Side-chain replacements in a nanobody against a DapH/DapD/GlmU-related protein

The starting design was a nanobody modelled against a DapH/DapD/GlmU-related protein from Pseudomonadota, whose sequence here may represent a single domain. All structures and binding outcomes below were computed, not measured.

Target sequence: MLRRFGARVGAEAHVHPSVRIAIPWKLTLGAQCAVGDRAVLYALGPITVGTRATVSQGAHLCAGTHDLALQHRPLVKAPISIGADAWIAADAFIGPGVTVGTGAVVGARAVVTKDVAERWIVAGNPARPIRKMEK

Starting nanobody: QVQLQESGGGVVGPGGSLRLACAFSGRRSGFIDDAWFRQTPGEERDFVAAIDLSGSKTSYGDFVEGRFTITRDNAKNTVNLQMNFLKPEDTADYYCAAVRERGPADYEIYWGQGTQVTVSS

Here is the predicted structure of the unmutated complex.
């Protein structure tokens, strides 16, 4: 299971069997979080999914990329942090180095390349702020 | 093909130390992490430690509790596991592994043949 490969997995975390996980020892899944069908957790840099956060079906958390400006296309790694209670909707993309704040919502098919503030909703490609949710 | 050869296993008393080494040969581009796993008979392999190719980022299994240290020696093309304060439950076959990216979301793990560590009173 994921823990035997070094992932830190909180109590009652739910990971769909179809989820692709690149490097499990760089992955932390918070208690009661959910990772849906066909999601991809590309943990070249560390990925943390907070308590009760949801990573919906088909979402991609991509903590690494190749630097196309360099001759050898070296890997560029940067961590992804998904805050507690955050919701990453279906087929959304979260790029390397992004922090999604506590309670934030990333809309379906959004492409997020910059941090998302606590309790904000973002959508679109590239994602932009829509509105801040009331606590 | 990349080859992985473990060494340094043996028999030691409780509280003792061992240093495992993993020598790599035939390594090409695309490797991203090297790791140690261990396996007791009848069990699946358990993660022990990992280190990236730069040597700057390491990870450890919870049971390690600060007793083991993974390091990299790029001049010798080796990855080492210093194991201190050994306990009987650390008795296992220890395997090194190398992780290679073959493409986006496409990874391959190469395993050594293992080295036995026995901690007995």
């Amino acid at each position: 299971m994921l823990r035997r490969f070094g992932a830190r997995v909180g109590a009652e975390a739910h990971v769909h069997p179809s989820v692709r996980i690149a490097i499990p020892w760089k992955l932390t899944l918070g208690a009661q979080c959910a990772v849906g069908d066909r999601a991809v957790l590309y943990a070249l840099g560390p990925i943390t999914v907070g308590t009760r956060a949801t990573v919906s079906q088909g979402a991609h958390l991509c903590a690494g990329t190749h630097d196309l400006a360099l001759q050898h296309r070296p890997l560029v790694k940067a961590p992804i942090s998904i805050g507690a209670d955050a919701w990453i909707a279906a087929d959304a993309f979260i790029g390397p180095g992004v922090t999604v704040g506590t309670g934030a919502v990333v809309g379906a098919r959004a492409v997020v390349t910059k941090d998302v503030a606590e309790r904000w909703i973002v959508a679109g490609n590239p994602a932009r702020p829509i509105r801040k949710m009331e606590k | 093909q990349v080859q992985l050869q473990e060494s340094g296993g043996g028999v030691v008393g409780p509280g003792g130390s061992l240093r495992l080494a993993c020598a790599f040969s035939g390594r090409r581009s695309g490797f991203i992490d090297d790791a140690w796993f261990r396996q007791t008979p009848g069990e699946e392999r358990d993660f022990v430690a990992a280190i990236d190719l730069s040597g700057s980022k390491t990870s450890y299994g919870d049971f390690v509790e600060g007793r083991f240290t993974i390091t990299r020696d790029n001049a010798k093309n080796t990855v080492n596991l210093q194991m201190n304060f050994l306990k009987p439950e650390d008795t296992a076959d220890y395997y090194c592994a190398a992780v290679r990216e073959r493409g986006p979301a496409d990874y391959e793990i190469y395993w050594g043949q293992g080295t036995q560590v026995t901690v007995s009173s």

With residues numbered sequentially along each chain, the nanobody sat as follows. Its F37, F47, A50, S59 and V99 gathered around the target's W25, a helix residue. In CDR1, D33 hydrogen-bonded to that tryptophan and formed a salt bridge with target K26, while I32 lay against target I23. Framework residues E43 and D46 paired with target R4, and D62 with target R8. CDR3 reached the target's strands, where E101 hydrogen-bonded to Y42 and H66, and Y107 lay against Y42 and the loop residues A22 and L44.

Each variant was made from the working design, the best so far, and compared with it. Replacements were carried forward only where stated.

Variant 1. The CDR3 replacement E101R was predicted to destabilize the complex. Like glutamate, arginine hydrogen-bonded to target Y42 and H66, and it added packing against these residues, L44 and L75. Elsewhere, nanobody E44 lost touch with target R4. The added contacts do not explain the decline, although a long, flexible side chain may be costly to hold in place.

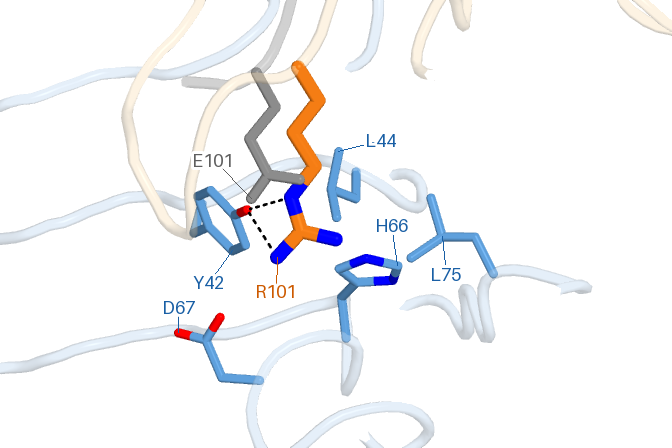
E101R beside target Y42, L44, H66 and L75, with the old side chain in gray, the new one in orange and target residues in blue. The close-ups each come from a single predicted structure, whose polar contacts are dashed; the text counts only contacts that most of the models share.

Variant 2. With A105P, also in CDR3, predicted binding was greatly improved. Alanine had only grazed target Y42, whereas proline packed against R20 and V40. Nanobody I32 and E101 gained contact with target L44, and V99 with I23, although Y107 gave up its packing on Y42 and L44. Proline restricts the backbone, so it may have held the loop in a suitable shape while supplying a compact nonpolar surface. This variant became the working design.

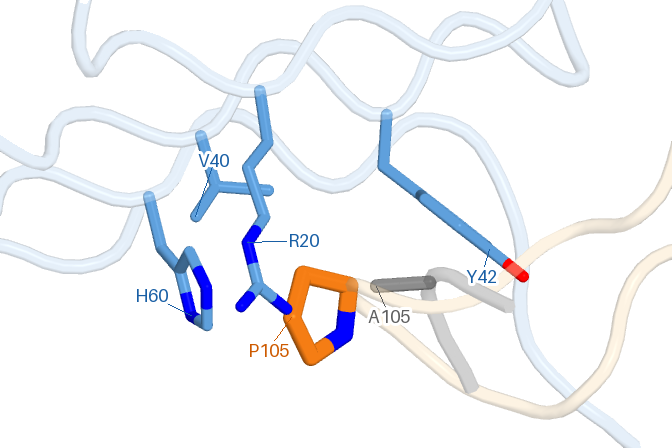
A105P with target R20, V40, Y42 and H60.

Variant 3. Combining D33L in CDR1 with P105F in CDR3 was predicted to be strongly deleterious. No reliable binding arrangement emerged. Leucine could not reproduce aspartate's hydrogen bond to target W25 or its salt bridge with K26, and phenylalanine put a bulky ring where proline had met R20 and V40. Either could have been responsible.

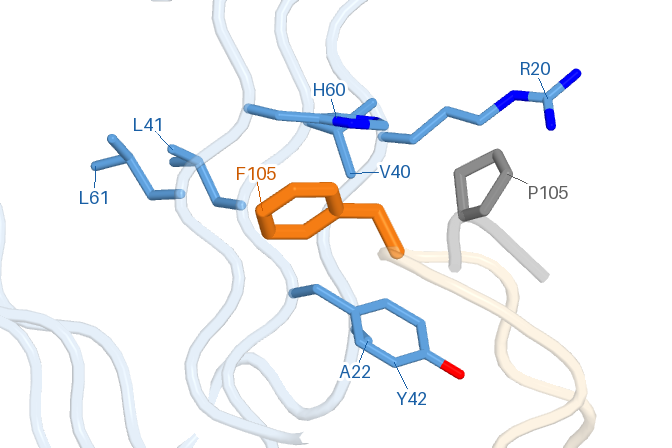
P105F laid onto the earlier design's pose, near target R20, V40, Y42 and H60.

Variant 4. L53W, in CDR2, left predicted binding essentially unchanged. Neither leucine nor tryptophan made lasting contact with the target. A larger hydrophobic side chain generally helps only when it has a surface to bury itself against, and this one apparently found none.

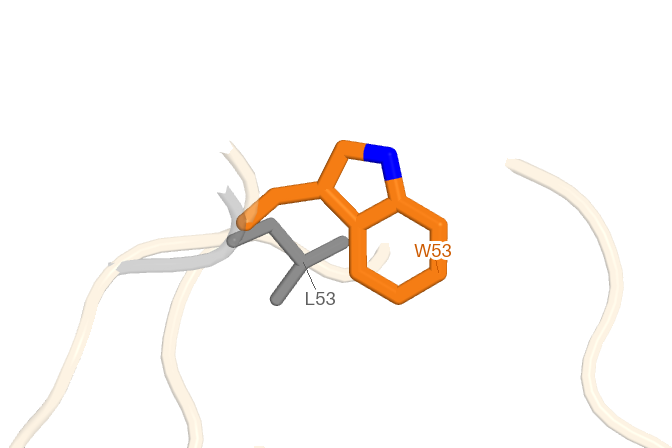
L53W, with no target residue near enough to be drawn.

Variant 5. The adjacent CDR3 replacements P104L and P105L reduced predicted binding. P104 had rested on target Y42 and C62, but L104 made no consistent contact. L105 spread over V40, Y42, H60 and C62, and its backbone hydrogen-bonded to R20. Meanwhile, nanobody E101 lost its hydrogen bond to target Y42, and D106 its salt bridge with R20. Removing both prolines probably reshaped the loop, trading polar interactions for less useful packing.

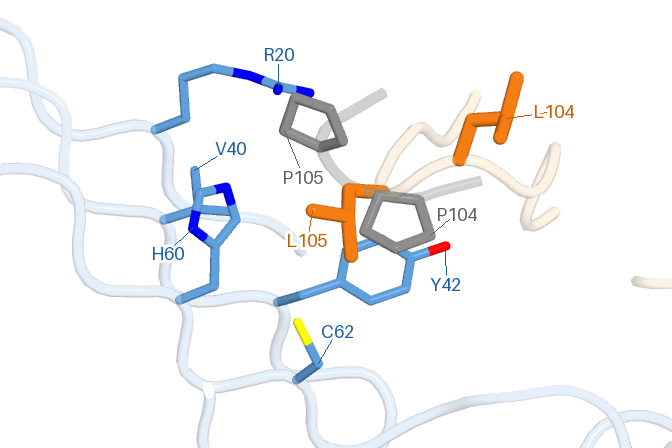
P104L and P105L with target R20, V40, Y42, H60 and C62.

Variant 6. A50E in CDR2, together with P104F in CDR3, was predicted to destabilize the complex severely. The nanobody could no longer be placed with confidence. Glutamate brought charge and bulk to the spot where alanine had touched target W25, while phenylalanine may have crowded Y42 and C62, on which proline had rested. Their effects could not be separated.

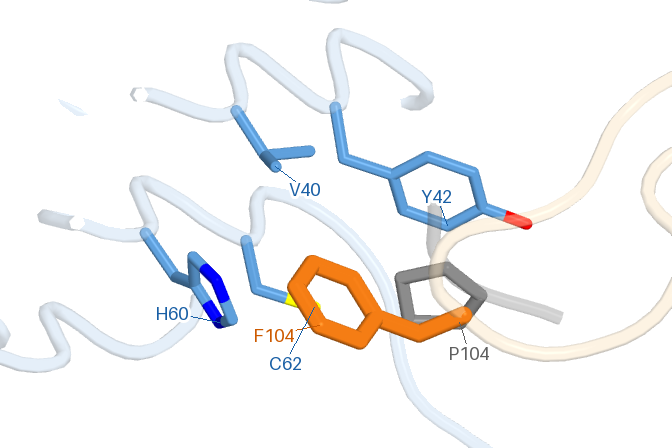
P104F near target V40, Y42, H60 and C62.

Variant 7. Predicted binding was sharply reduced by A50S in CDR2 combined with G103L in CDR3. Serine still packed against target W25, although nanobody S59 no longer did. The backbone of G103 had hydrogen-bonded to target Y42, which leucine only brushed. The backbone of nanobody R102 took up a bond to that tyrosine, while E101 lost its own. A rearranged loop and a hydroxyl beside the tryptophan ring are both plausible causes.

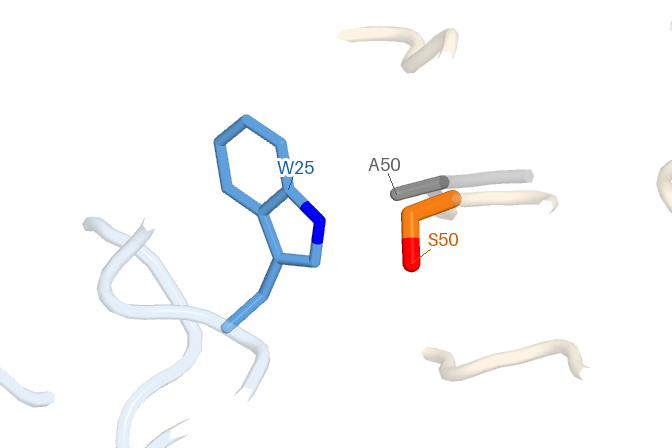
A50S beside target W25.

Variant 8. The CDR1 replacement S29R was predicted to be neutral. Serine had no persistent partner on the target, and arginine just reached its H72. So glancing a contact at the edge of the interface would be expected to contribute little.

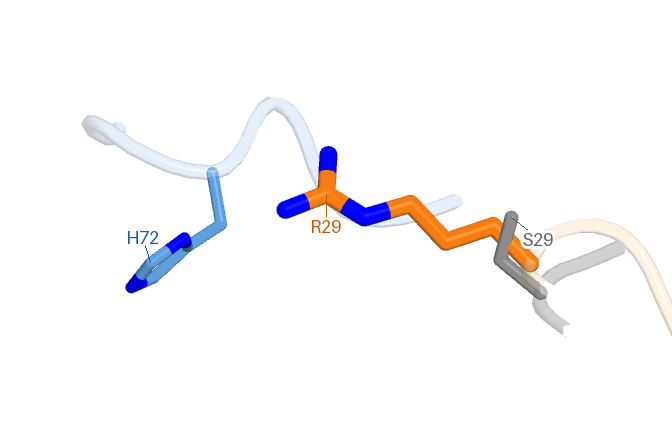
S29R near target H72.

Variant 9. D33I, in CDR1, was predicted to be highly deleterious, and no credible bound arrangement was found. Isoleucine could in principle pack against target W25, but its side chain can neither accept a hydrogen bond nor pair with K26. As this was the only replacement, it suggested that hydrophobic contact was no substitute for aspartate's polar interactions.

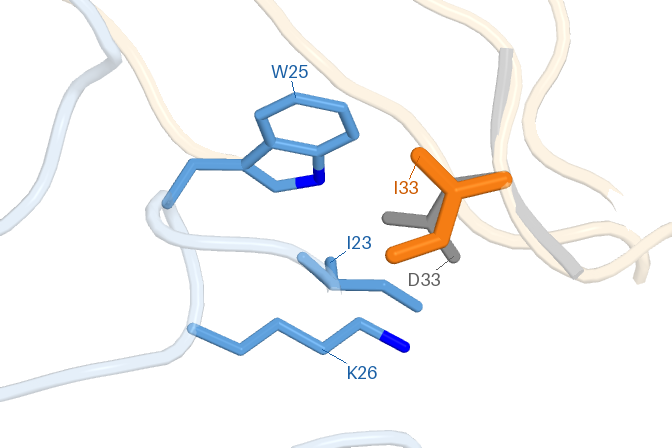
D33I laid onto the earlier design's pose, with target I23, W25 and K26.

Variant 10. Together, E101T and P104D in CDR3 were predicted to stabilize the complex. Threonine kept glutamate's hydrogen bond to target Y42 and its packing on L44, gave up the bond to H66, and gained contact with L75. Aspartate preserved proline's contacts with Y42 and C62 while adding packing and a hydrogen bond to H60. Nanobody G103 lost its backbone bond to Y42, and P105 its contact with V40. Short polar side chains seemed to suit these strands, though neither replacement could be credited alone. Both entered the working design.

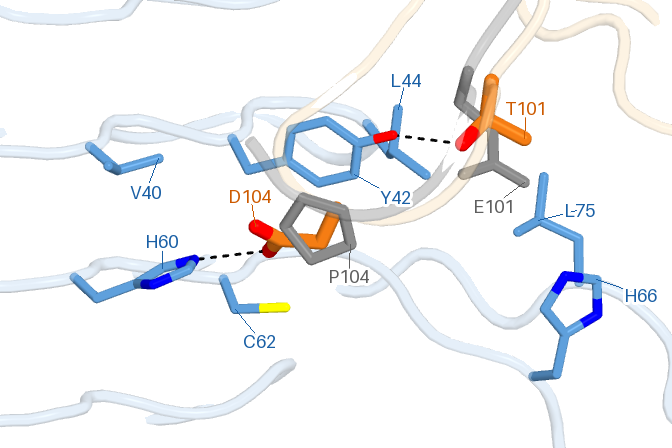
E101T and P104D among target Y42, L44, H60, C62, H66 and L75.

Variant 11. A35R in CDR1 and D104W in CDR3 jointly caused a large reduction in predicted binding. The modelled placement became unreliable. Alanine had packed against target W25, where a long, charged arginine might not fit. Tryptophan removed the carboxylate beside target H60 and demanded much more room near Y42 and C62. Either change might have been sufficient.

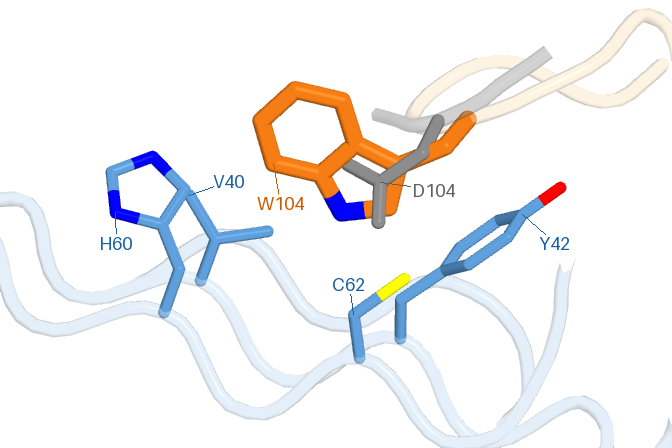
D104W near target V40, Y42, H60 and C62.

Variant 12. G103Y, in CDR3, was predicted to be deleterious. Tyrosine, like glycine, merely skimmed target Y42. Elsewhere, packing was lost between nanobody I32 and target L44, T101 and L75, and D104 and C62. In this design the ring appeared to unsettle other contacts without supplying useful ones.

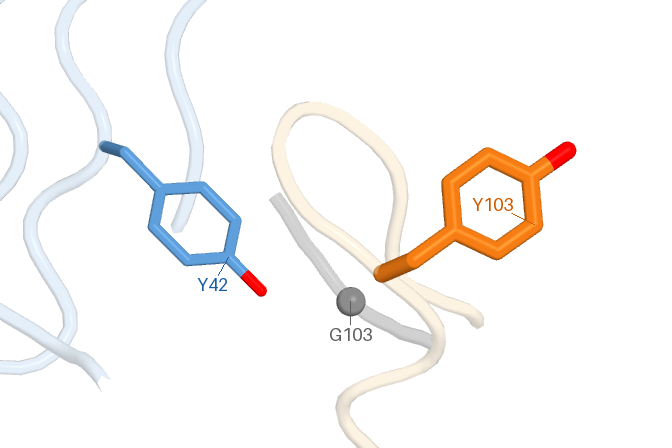
G103Y beside target Y42.

Variant 13. With D33Q in CDR1, predicted binding was drastically reduced, and the complex had no well-defined arrangement. Glutamine can form hydrogen bonds, but it is longer than aspartate and uncharged. Taken with D33I, this implied that polarity alone was insufficient beside target W25 and K26, and that aspartate's charge, its short reach or both mattered.

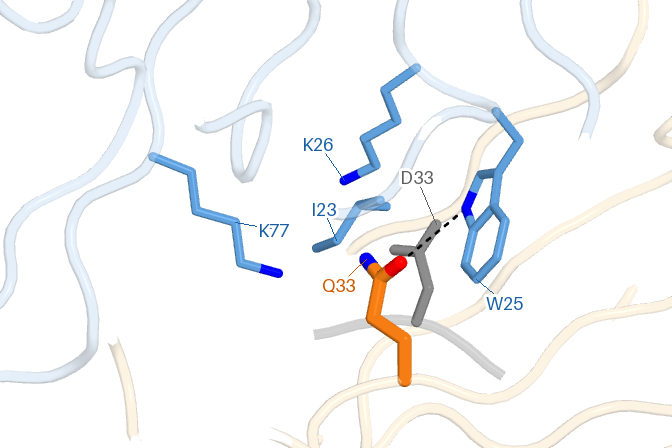
D33Q with target I23, W25, K26 and K77.

Variant 14. The CDR3 replacement D104G was predicted to destabilize the complex markedly. Glycine made a backbone hydrogen bond to target Y42 but lacked aspartate's bond to H60 and its packing on Y42, H60 and C62. Nanobody D106 also lost its backbone bond to Y42, and Y107 its bond to the backbone of target I21. Glycine probably both vacated the site and loosened the loop, whereas proline and aspartate had each occupied it.

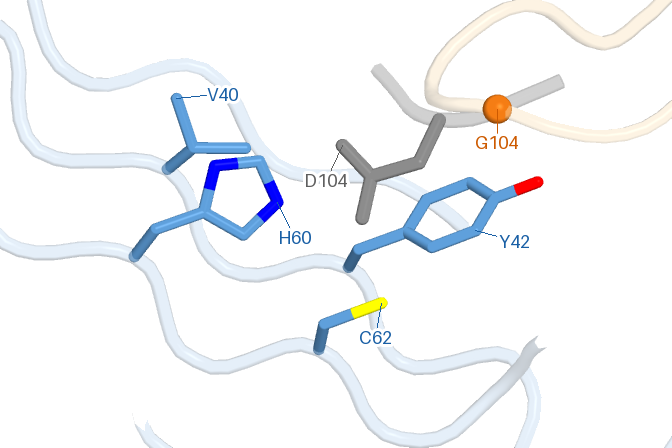
D104G with target V40, Y42, H60 and C62.

Variant 15. S29R in CDR1, now made in the design carrying T101 and D104, again left predicted binding about the same. Arginine grazed target H72, where serine had made no stable contact. The altered CDR3 evidently gave this peripheral position no greater role.

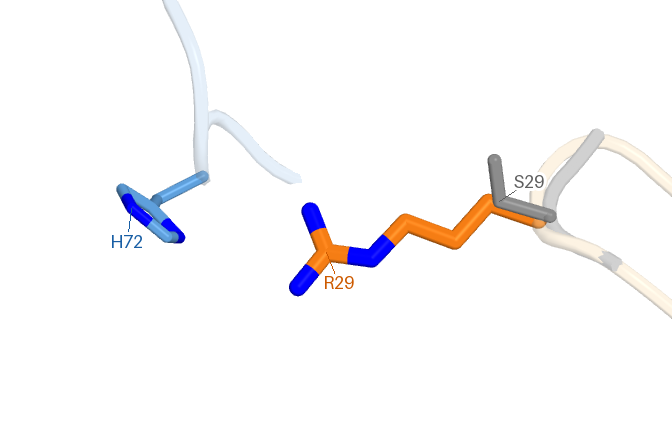
S29R beside target H72.

Variant 16. Pairing D33Q in CDR1 with L53W in CDR2 was predicted to be severely deleterious. No dependable binding arrangement was obtained. D33Q alone had done the same, so losing aspartate's interactions with target W25 and K26 was a sufficient explanation. Tryptophan, replacing a leucine that stood clear of the target, did not compensate.

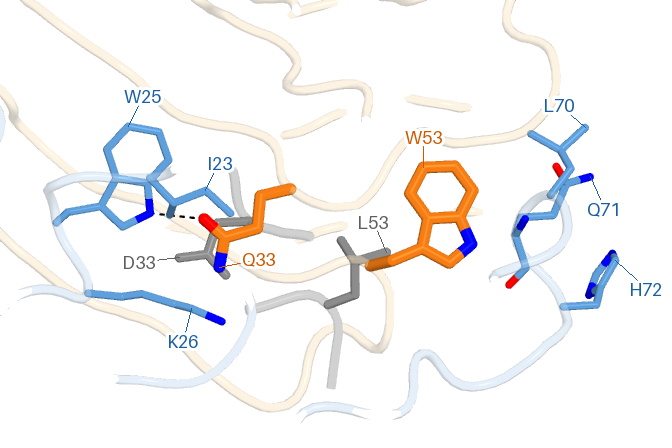
D33Q and L53W with target I23, W25, K26, L70, Q71 and H72.

Variant 17. Y107V, in CDR3, was predicted to be beneficial. Valine retained tyrosine's packing against target A22 but lost the hydrogen bond to the backbone of I21, and nanobody D104 ceased to touch target C62. These losses do not account for the gain, though a smaller side chain may have sat more easily against this target loop. The replacement joined the working design.

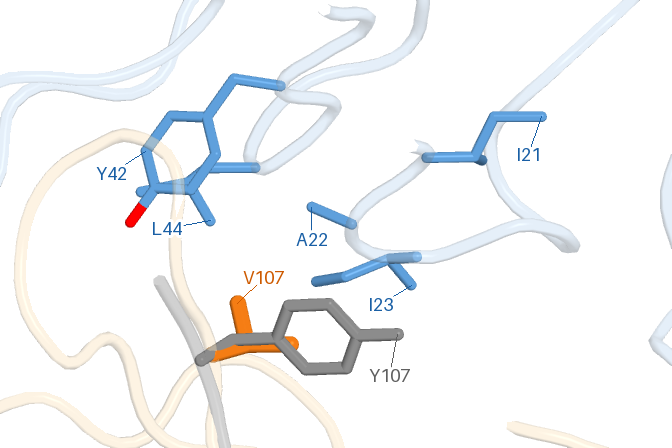
Y107V with target I21, A22, I23, Y42 and L44.

Variant 18. G103Y in CDR3, this time alongside V107, was predicted to be neutral. Both glycine and tyrosine made only marginal contact with target Y42. Nanobody E44 gained packing on target M1, while D104 lost a backbone hydrogen bond to Y42. The contrast with variant 12 suggested that the cost of tyrosine depended on the rest of the loop, although the contacts do not show how.

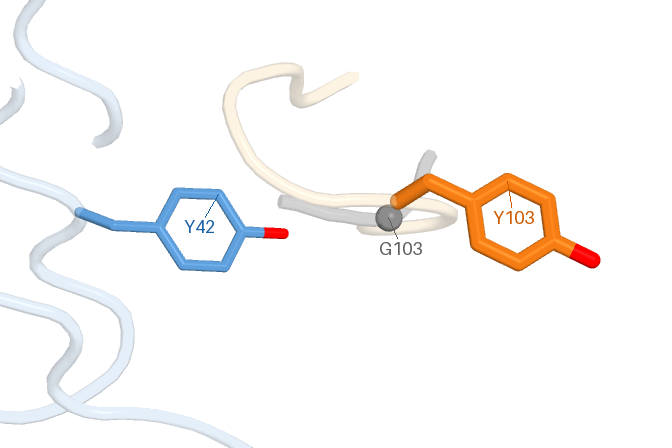
G103Y near target Y42.

The best design overall was variant 17, carrying E101T, P104D, A105P and Y107V, all in CDR3. Its interface was modelled with confidence, and its predicted binding was greatly improved over the start.

Final nanobody: QVQLQESGGGVVGPGGSLRLACAFSGRRSGFIDDAWFRQTPGEERDFVAAIDLSGSKTSYGDFVEGRFTITRDNAKNTVNLQMNFLKPEDTADYYCAAVRTRGDPDVEIYWGQGTQVTVSS

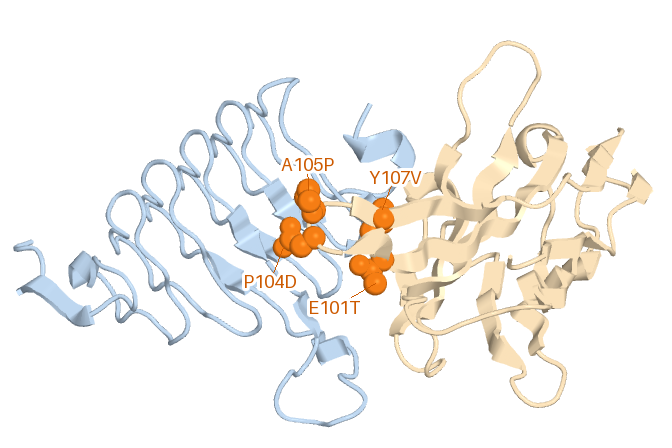
The whole final complex, with the target in pale blue, the nanobody in pale orange and side chains that differ from the start as orange spheres.

Against this target, the predictions favor a binder that surrounds W25 with nonpolar side chains: aromatic F37 and F47, small A35 and A50, and V99. Beside them, they favor aspartate at position 33 to engage target W25 and K26. In the final model, nanobody I32 also packed on target I23, L44 and K77, and E43 and D46 paired with target R4, although these positions were never varied.

In CDR3, the predictions favor compact side chains: threonine at 101, bonded to target Y42, together with aspartate at 104, bonded to H60; proline at 105 against R20 and V40; and valine at 107 against A22. The unvaried D106 supplied a salt bridge to target R20. Enlarging positions 29 and 53 brought no predicted benefit. The changes to avoid are loss of D33, arginine at 101 and glycine at 104. Bulk at 103 was at best neutral, and large hydrophobic residues at 104 or 105, or polar ones at 35 or 50, also appear unfavorable, though they were tried only in combinations.